The target is the tRNA (guanine-N(7)-)-methyltransferase of Alicyclobacillus.

Target sequence: MRIRRQYRLPLYQQRAGNYLWNSAESLLNDTDFWLPEKQVCMEVGCGRGAFLCQLASQFPDIHFLGVDIEPYLTAFTATRAREAGLKNIRTLSADISTLMEHLPRHRLTRIYLNFSDPWPHRRHEKRRLTHPRFIQLYERWLNKDGALEQKTDNGPFFAWSIQQFQKVGWSVCEIEHHVGENGLSTETCSYSGKYIQTDFEARFRQEGLTIHYLLAIPPKTL

Starting binder: MLQDYLERGWTKDYLQWYLNKKLYEFEILEEDGEELDEEEREMKRRYEEMYKEMKEYFKKKEQ

Predicted structure:
Amino acid sequence: MRIRRQYRLPLYQQRAGNYLWNSAESLLNDTDFWLPEKQVCMEVGCGRGAFLCQLASQFPDIHFLGVDIEPYLTAFTATRAREAGLKNIRTLSADISTLMEHLPRHRLTRIYLNFSDPWPHRRHEKRRLTHPRFIQLYERWLNKDGALEQKTDNGPFFAWSIQQFQKVGWSVCEIEHHVGENGLSTETCSYSGKYIQTDFEARFRQEGLTIHYLLAIPPKTL
Amino acid sequence: MLQDYLERGWTKDYLQWYLNKKLYEFEILEEDGEELDEEEREMKRRYEEMYKEMKEYFKKKEQ
């Protein structure tokens, strides 16, 4: 289904200013975003930015990158962040499969996958964001202390994802098959997305569906 | 209707994800201060109906 508000894209691109990027090469020139002392976390499939903006608001000293293949969504997210005064967000319109060498090696602290497309047919398994072809990208980009977080409503996809991480030597931790709506104050991980609710997630919870969560750690980066 | 998706081999889990995603897209437009046009309201209504049909279909099948 195509985005029905496509004619508004130039308006959002203008309002987004330097928060929105259309190439990784240009984004790397944003030296303030990539300051060595700043942690950078990435959401793959940032949508309209509800998740990312919540994290950026709570953690102003951490930088957040939203990547989405749909240009309208990254422009909208960037506009949302800029108009909210969040200085620690950038968005990139890209297919992550094209980004291998275009994002810095071992630079990211967290990658978030929230409710990504499960793709129902076996012939489309390579499109799943937890397929090994994508895990190798995440492994290249995560630093030695980094991890990936996945949330999904789809149990079979979640189980399949665990197997894919394990096949390539990642450790899968904090496996939960029924994540609660509320996270109590916790000392375990301040910038975790586990209890940051997306708008999409709110809909699943209203329907009484359970949410699965995992933390995946690349090999040799404990 | 729902039967077309079932004949494509779509599972309950995928239909739940897909239909909730479609309905969420309309809700986001409304929350962004945008009014749905007539065609969009009709499409939203059709997805709402299909979601109700899906829940009834799988509820019967699970008995």
């Amino acid at each position: 289904m195509r985005i029905r508000r496509q004619y508004r894209l130039p308006l959002y691109q203008q309002r987004a200013g330097n928060y929105l990027w259309n190439s990784a090469e240009s984004l790397l020139n944003d030296t303030d975003f990539w300051l060595p002392e700043k942690q950078v976390c990435m959401e793959v499939g940032c949508g309209r930015g509800a998740f990312l903006c919540q994290l950026a608001s709570q953690f102003p000293d951490i930088h957040f990158l939203g990547v989405d293949i749909e240009p309208y969504l990254t422009a909208f997210t960037a506009t949302r962040a800029r108009e909210a005064g969040l200085k620690n967000i950038r968005t990139l319109s890209a297919d992550i499969s094209t980004l291998m060498e275009h994002l810095p090696r071992h630079r990211l602290t967290r990658i978030y996958l929230n409710f990504s497309d499960p793709w129902p047919h076996r012939r489309h398994e390579k499109r799943r964001l937890t397929h090994p072809r994508f895990i190798q990208l995440y492994e290249r980009w995560l630093n030695k202390d980094g991890a990936l977080e996945q949330k999904t409503d789809n149990g079979p996809f979640f189980a399949w994802s665990i197997q894919q991480f394990q096949k390539v030597g990642w450790s899968v931790c904090e496996i939960e098959h029924h994540v609660g709506e509320n996270g109590l104050s916790t000392e375990t991980c301040s910038y975790s997305g586990k209890y940051i609710q997306t708008d999409f997630e709110a809909r699943f919870r209203q329907e009484g569906l359970t949410i699965h969560y995992l933390l995946a750690i690349p090999p040799k980066t404990l | 209707m729902l039967q077309d998706y079932l004949e494509r081999g779509w599972t309950k889990d995928y239909l739940q994800w897909y239909l909730n995603k479609k309905l969420y897209e309309f809700e986001i437009l409304e929350e962004d201060g945008e009014e749905l046009d007539e065609e969009e309201r009709e499409m939203k209504r059709r997805y709402e109906e299909m979601y109700k049909e899906m829940k009834e279909y799988f509820k019967k099948k699970e008995q």

All structures and effects on binding described here are computed predictions, not measurements.

The first trial makes Leu23→Ile + Tyr24→Phe + Phe26→Tyr in the binder's second helix and is predicted to boost binding over the starting design. Ile23 rests against target Arg203 as leucine did, Phe24 keeps the tyrosine's contacts with target Asp199 and Phe200, and position 26 has no lasting target contact with either ring. The partners are unchanged, so a better nonpolar fit is only a guess, and no single replacement can take the credit. All three carry forward.

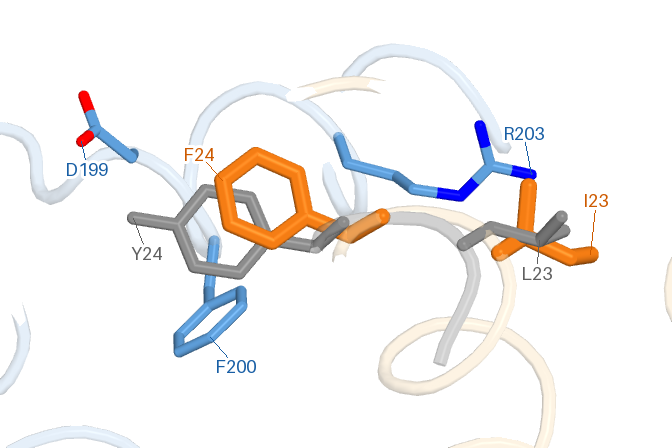
Tyr24→Phe and Leu23→Ile beside target Asp199, Phe200 and Arg203, with old side chains gray, new ones orange and target residues blue. These views use one predicted model apiece and draw its polar contacts as dashes; the text counts only contacts that most of the models share.

Asp13→Tyr + Tyr18→Phe is predicted to be harmful relative to the running best. Asp13, early in the second helix, lies against target Pro156, while Tyr18 has no steady partner on the target. The variant cannot be placed with confidence, so its contacts offer no explanation, and it is dropped.

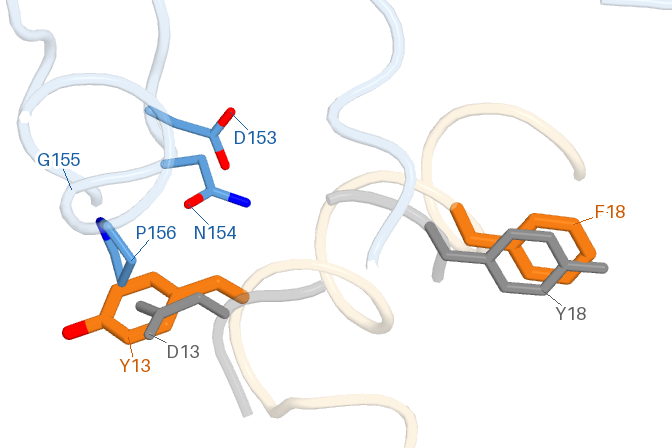
Asp13→Tyr and Tyr18→Phe with target Asp153, Asn154, Gly155 and Pro156.

With Glu27→Trp + Tyr51→Lys, predicted binding diminishes. Tryptophan lies against target Asp199 and Arg203 but cannot reproduce the glutamate's salt bridge to that arginine. In the third helix, Lys51 trades packing against target Glu207 for a salt bridge. That new pair apparently fails to offset the losses, which include the hydrogen bonds from binder Trp17 and Asn20 to target Phe115 and Arg203, respectively.

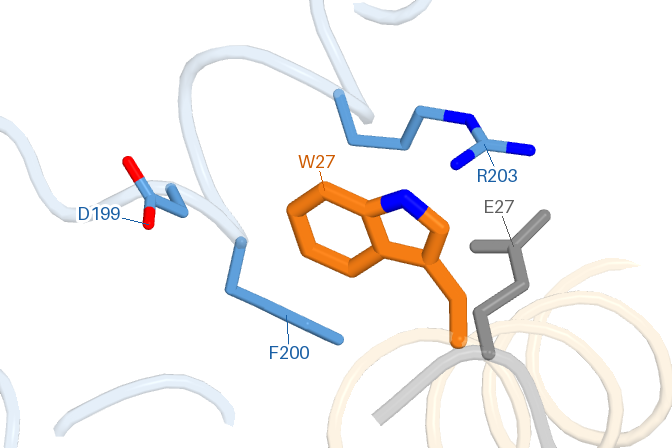
Glu27→Trp near target Asp199, Phe200 and Arg203.

Asp13→Tyr + Phe24→Tyr + Leu29→Ile is predicted to diminish binding. Tyr13 adds contact with target Asn154, Tyr24 exchanges target Asp199 for Met1, and Ile29 stays against target Arg4 and Arg5. The binder shifts, its Trp17 hydrogen-bonding to target Asp117 instead of the Phe115 backbone and its Ile23 leaving target Arg203. The cost may lie in this reseating of the helix.

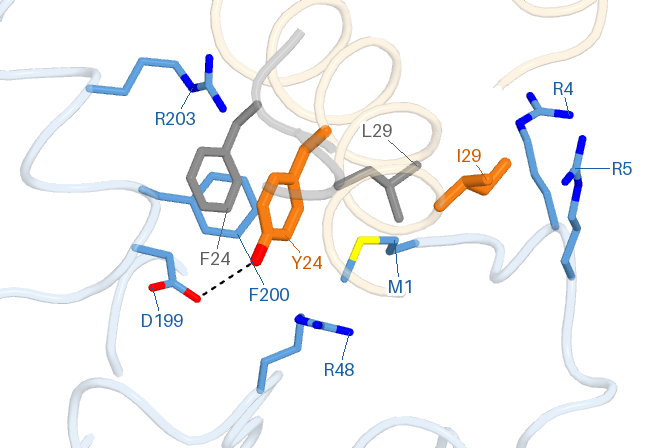
Phe24→Tyr and Leu29→Ile among target residues including Met1, Arg4, Arg5 and Phe200.

The next trial, Arg8→Lys + Ile28→Ala, is predicted to boost binding greatly. Position 8, in the first helix, hydrogen-bonds to target His121 through its backbone with either side chain. Ala28 still touches target Arg48, and its smaller size may let the second helix settle more comfortably there, though the two replacements are not tested apart. Binder Glu35 gains a backbone hydrogen bond to target Arg5, while binder Glu40 loses its salt bridge to target Arg4. This becomes the running best.

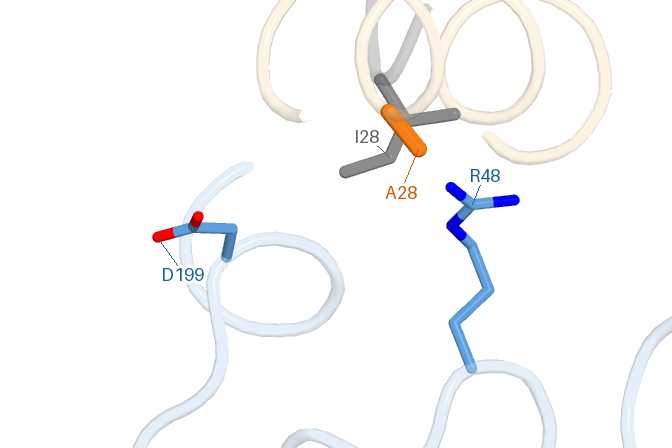
Ile28→Ala beside target Arg48 and Asp199.

Asp13→Tyr + Asp32→Asn is predicted to be very harmful. Asn32, late in the second helix, still meets target Phe76 but lacks the charge for the aspartate's salt bridge to target Arg48, a plausible source of the damage. Tyr13 touches target Asn154 as well as Pro156. Binder Gln16 gains a hydrogen bond to target Asp153, but binder Tyr14 loses one to target Asp117, so the disturbance extends beyond one charge pair.

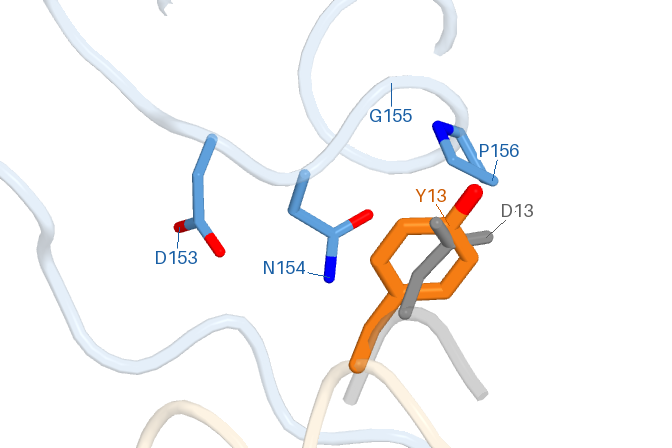
Asp13→Tyr along the target stretch from Asp153 to Pro156.

Thr11→Asp + Asp13→Tyr is predicted to be helpful. Loop position 11 makes no steady target contact before or after. Tyr13 lies against target Pro156, a natural partner for an aromatic ring, and its backbone now hydrogen-bonds to target Asn154. Binder Gln16 also bonds to both the backbone and side chain of target Asp153. These bonds may explain the gain, but Tyr13 also appears in three losing trials, so its value may depend on its companions. Both replacements join the running best.

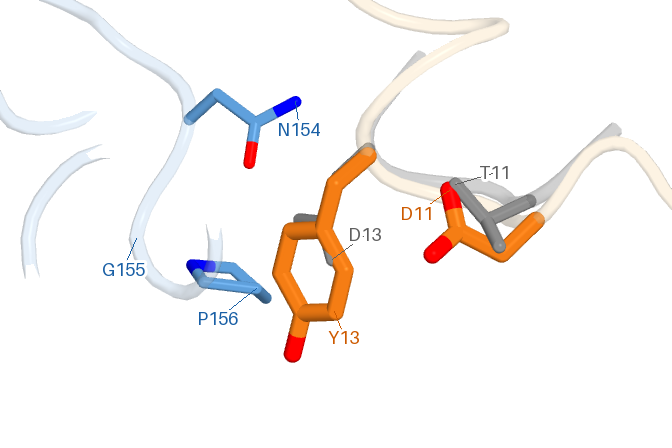
Asp13→Tyr and Thr11→Asp with target Asn154, Gly155 and Pro156.

For Glu34→Leu + Glu40→Phe, the prediction is diminished binding. Glu34, in a loop, and Glu40, in the third helix, form salt bridges with target Arg8 and Arg5, respectively. Leucine merely leans on Arg8, and phenylalanine finds no stable partner. Nonpolar side chains seem a poor match for this basic patch, although the distant hydrogen bonds to target Asp153 and Asn154 also disappear.

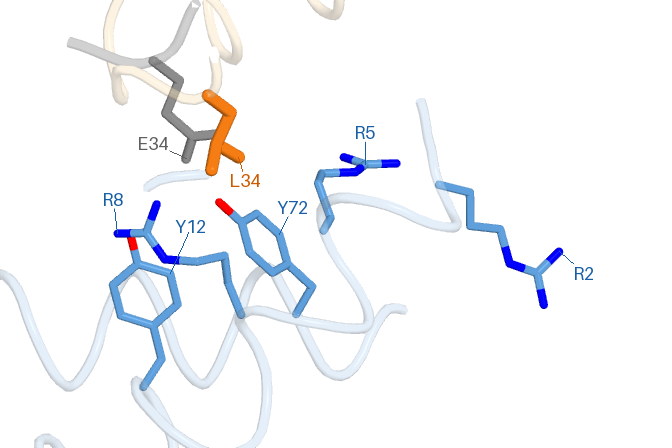
Glu34→Leu near target Arg2, Arg5, Arg8, Tyr12 and Tyr72.

Phe24→Asp + Glu35→Lys is expected to be harmful. Asp24 keeps contact with target Phe200 but loses Asp199, and Lys35, at a previously unengaged loop position, only grazes target Arg5. Both put like charges near each other, and the first also removes an aromatic surface, either of which could account for the result.

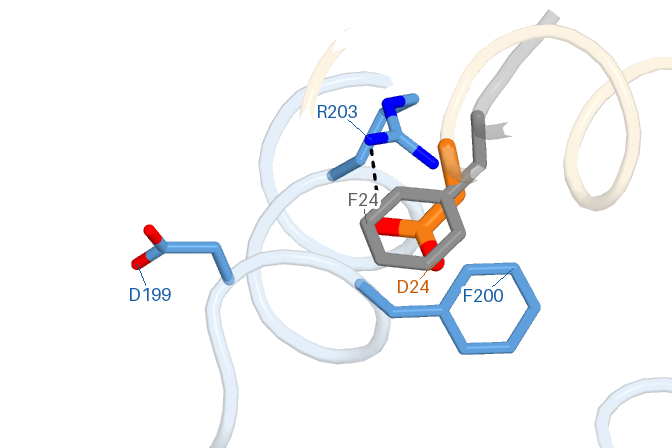
Phe24→Asp beside target Asp199, Phe200 and Arg203.

Predicted binding diminishes with Gln16→Leu + Asp32→Glu.

Leu16 keeps contact with target Leu209 and adds Phe204, but cannot make the glutamine's hydrogen bonds to Asp153. The longer Glu32 retains the salt bridge to target Arg48 and adds hydrogen bonds to target Arg8, Tyr12 and Tyr72. Meanwhile the binder's bonds to target His121 and Asn154 vanish, suggesting that gains at one end of the helix do not repay losses at the other.

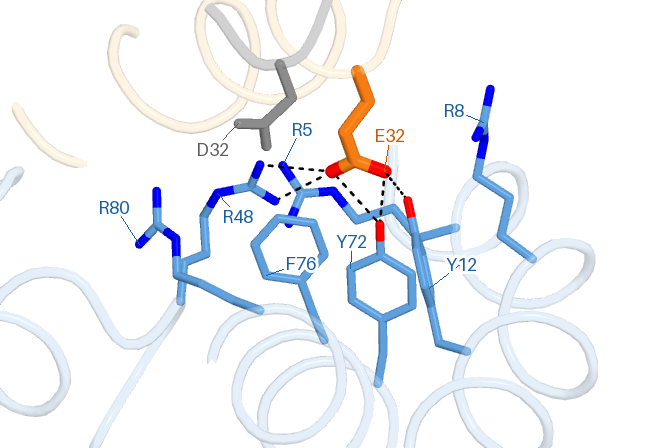
Asp32→Glu among target residues including Arg8, Tyr12, Arg48, Tyr72 and Phe76.

Leu29→Ile + Asp32→Asn + Arg46→Met is predicted to diminish binding sharply. Ile29 stays on target Arg5 and also reaches Tyr72, while position 46 in the third helix remains unengaged. Asn32 again gives up the salt bridge to target Arg48. Binder Glu27 picks up that arginine, apparently without compensating, and contacts with target Trp119 and Pro120 are lost.

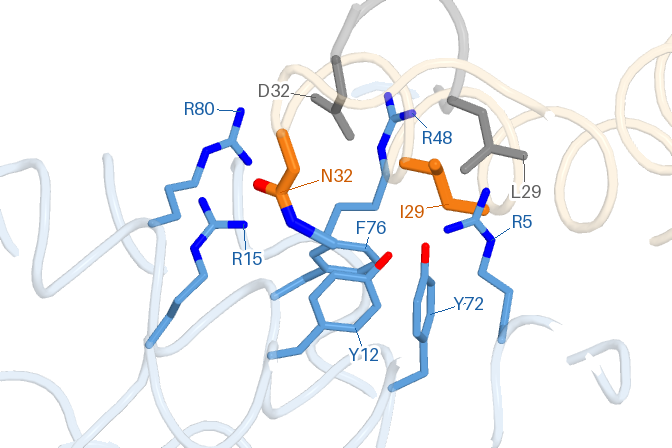
Leu29→Ile and Asp32→Asn with target residues including Arg5, Arg48, Tyr72 and Phe76.

The related Leu19→Phe + Leu29→Ile + Asp32→Asn is predicted to be harmful. Position 19 has no lasting target contact in either form, and Ile29 keeps target Arg5. Asn32 holds target Phe76 but loses Arg48, which pairs with binder Glu31 instead. Every trial containing Asn32 loses this bridge and fares worse, which suggests that the charge matters, although the replacement is never tested alone.

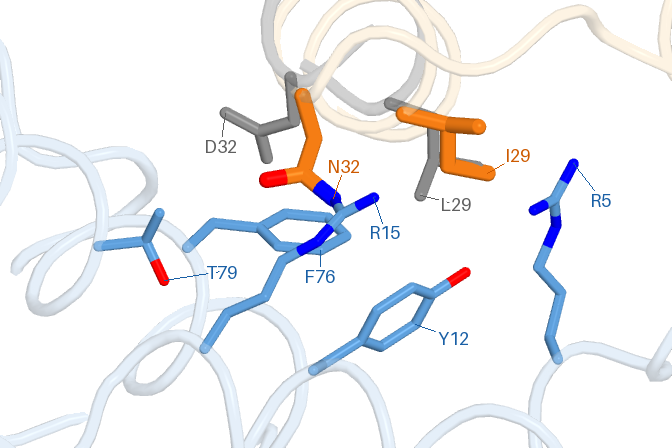
Asp32→Asn and Leu29→Ile near target Arg5, Tyr12, Arg15, Phe76 and Thr79, with the old binder laid onto the new pose.

Leu29→Ala + Glu40→Gln is predicted to be harmless, with no clear gain. Leu29's packing and Glu40's salt bridge, both with target Arg5, give way to glancing contacts elsewhere. New salt bridges from binder Glu34 to target Arg48 and from binder Asp37 to target Arg4 may make up the difference. The running best is unchanged.

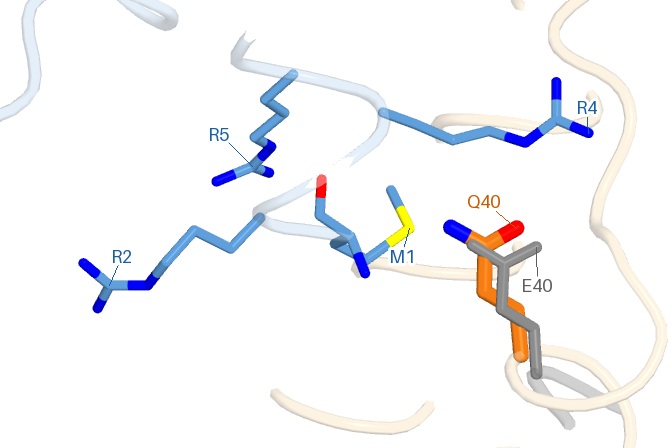
Glu40→Gln beside target Met1, Arg2, Arg4 and Arg5.

Met1→Gly + Met43→Ala + Phe58→Tyr leaves predicted binding about the same. These positions, at the binder's amino terminus and in its third helix, have no steady contact with the target before or after, which fits the neutral result. The replacements are not kept.

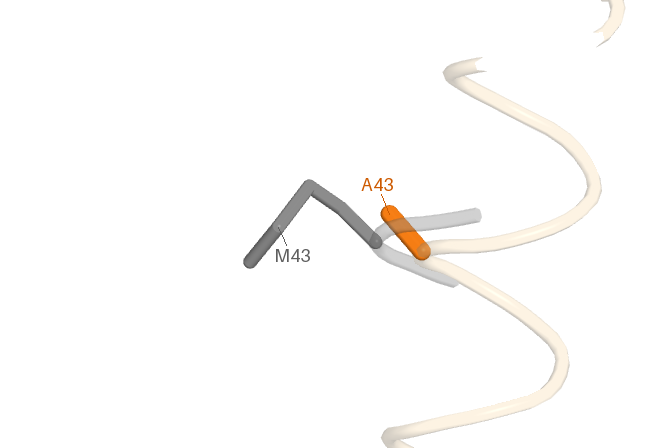
Met43→Ala, with no target residue close enough to be drawn.

Gln16→Glu + Ala28→Trp + Asp37→Ala is predicted to diminish binding. Glu16 still touches target Leu209 but loses the bonds to Asp153, as expected when a hydrogen-donating amide becomes a carboxylate facing another acid. Trp28 stays on target Arg48 with much more bulk, which may also cost something. Loop position 37 has no steady target partner in either design.

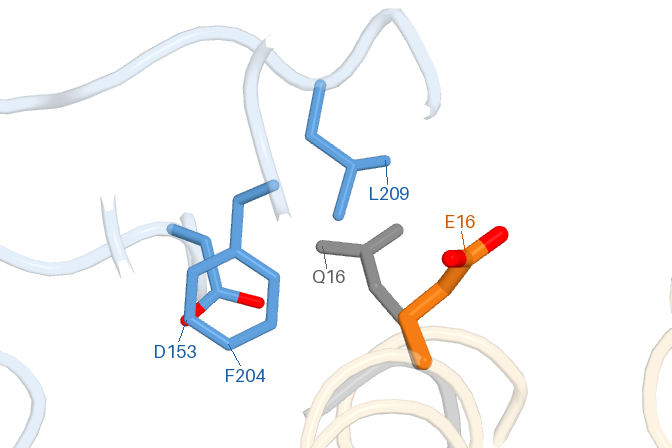
Gln16→Glu near target Asp153, Phe204 and Leu209.

With Tyr13→Lys + Glu27→Gln, the predicted harm is large. Lys13 hydrogen-bonds to the backbone of target Asp153 but leaves Pro156, and binder Gln16 loses its own bonds to Asp153. Neutral Gln27 only brushes target Arg203, where glutamate forms a salt bridge. Either disruption could be responsible.

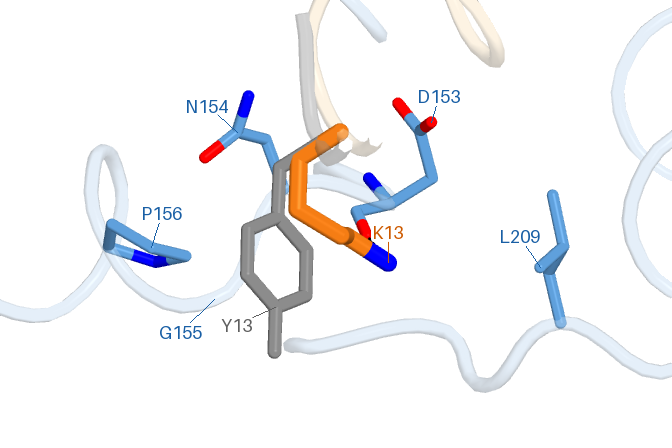
Tyr13→Lys with target Asp153, Asn154, Gly155, Pro156 and Leu209.

Lys8→Ile + Glu27→Leu + Ala28→Pro is predicted to be very harmful. Ile8 preserves the backbone bond to target His121, but Leu27 abandons the salt bridge to target Arg203 and lies against Arg48. Pro28 touches target Arg48 and Phe76 and, lacking a backbone amide hydrogen, may distort the helix. The binder moves, and its Asp32 pairs with target Arg15 instead of Arg48.

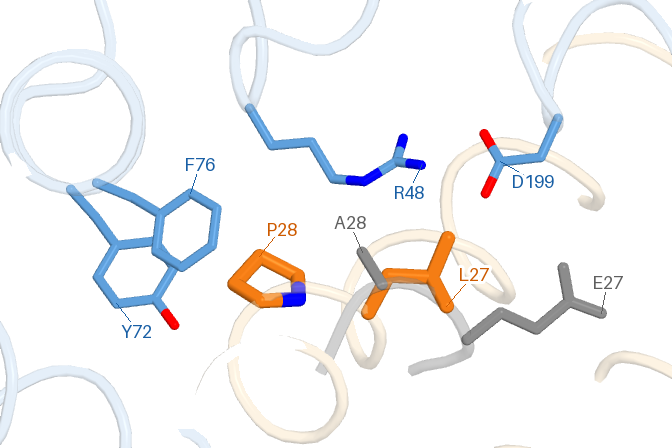
Ala28→Pro and Glu27→Leu near target Arg48, Tyr72, Phe76 and Asp199, with the old binder laid onto the new pose.

Trp17→Asn + Lys55→His is predicted to diminish binding greatly. Trp17 hydrogen-bonds to the backbone of target Phe115 and lies against Ser116, Asp117, Pro118 and Asp153, while Lys55 in the third helix pairs with target Glu207. The variant has no reliable modelled position on the target. Asparagine probably cannot fill the space left by the indole ring, though mostly neutral histidine may contribute too.

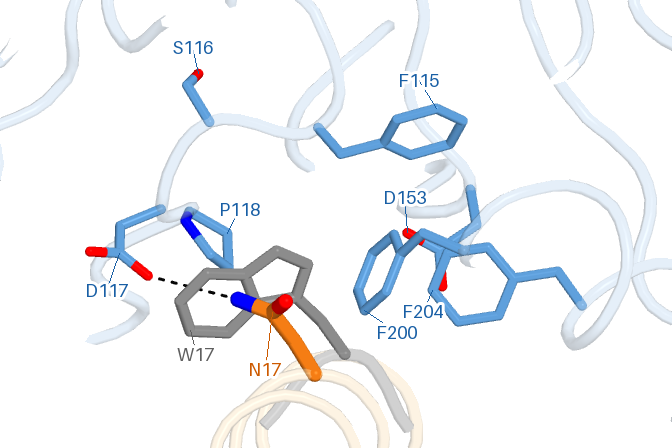
Trp17→Asn among target residues including Phe115, Ser116, Asp117, Pro118 and Asp153.

The best design overall carries Arg8→Lys + Thr11→Asp + Asp13→Tyr + Leu23→Ile + Tyr24→Phe + Phe26→Tyr + Ile28→Ala. It is predicted to bind far better than the starting design, and its interface is modelled with confidence.

Final binder: MLQDYLEKGWDKYYLQWYLNKKIFEYEALEEDGEELDEEEREMKRRYEEMYKEMKEYFKKKEQ

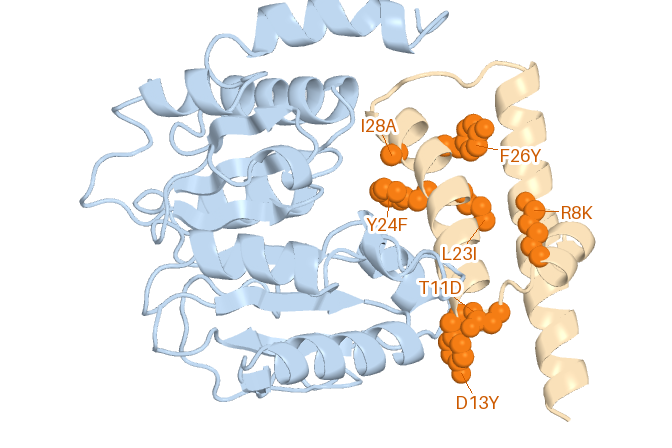
The whole final complex, with the target pale blue, the binder pale orange and side chains that differ from the start as orange spheres.

The predictions favor a binder whose second helix carries most of the interface, although every trial combines replacements, so preferences at single positions are inferences. At one end they favor aromatic side chains against the target's prolines: Trp17 on Pro118, with its bond to the Phe115 backbone, Tyr14 along Pro118 to Pro120, and Tyr13, accompanied by binder Asp11, on Pro156. Gln16 supplies an amide for target Asp153.

Midway along the helix, they favor Asn20, Ile23 and an acidic Glu27 around target Arg203, with Phe24 against target Phe200. Farther on, a small Ala28 and an acidic Asp32 suit target Arg48. Beyond the helix, Glu34 and Glu40 complement target Arg8 and Arg5, and Lys55 pairs with target Glu207. Binder positions 29 and 40 appear to tolerate some change, as do the unengaged positions 1, 43 and 58.

The predictions argue against shrinking the binder's Trp17, neutralizing Glu27 or Asp32, removing the amide of Gln16, putting an acid at position 24, placing bulk or proline at position 28, and making both Glu34 and Glu40 nonpolar. They favor new contacts mainly when the anchors at both ends of the helix stay in place.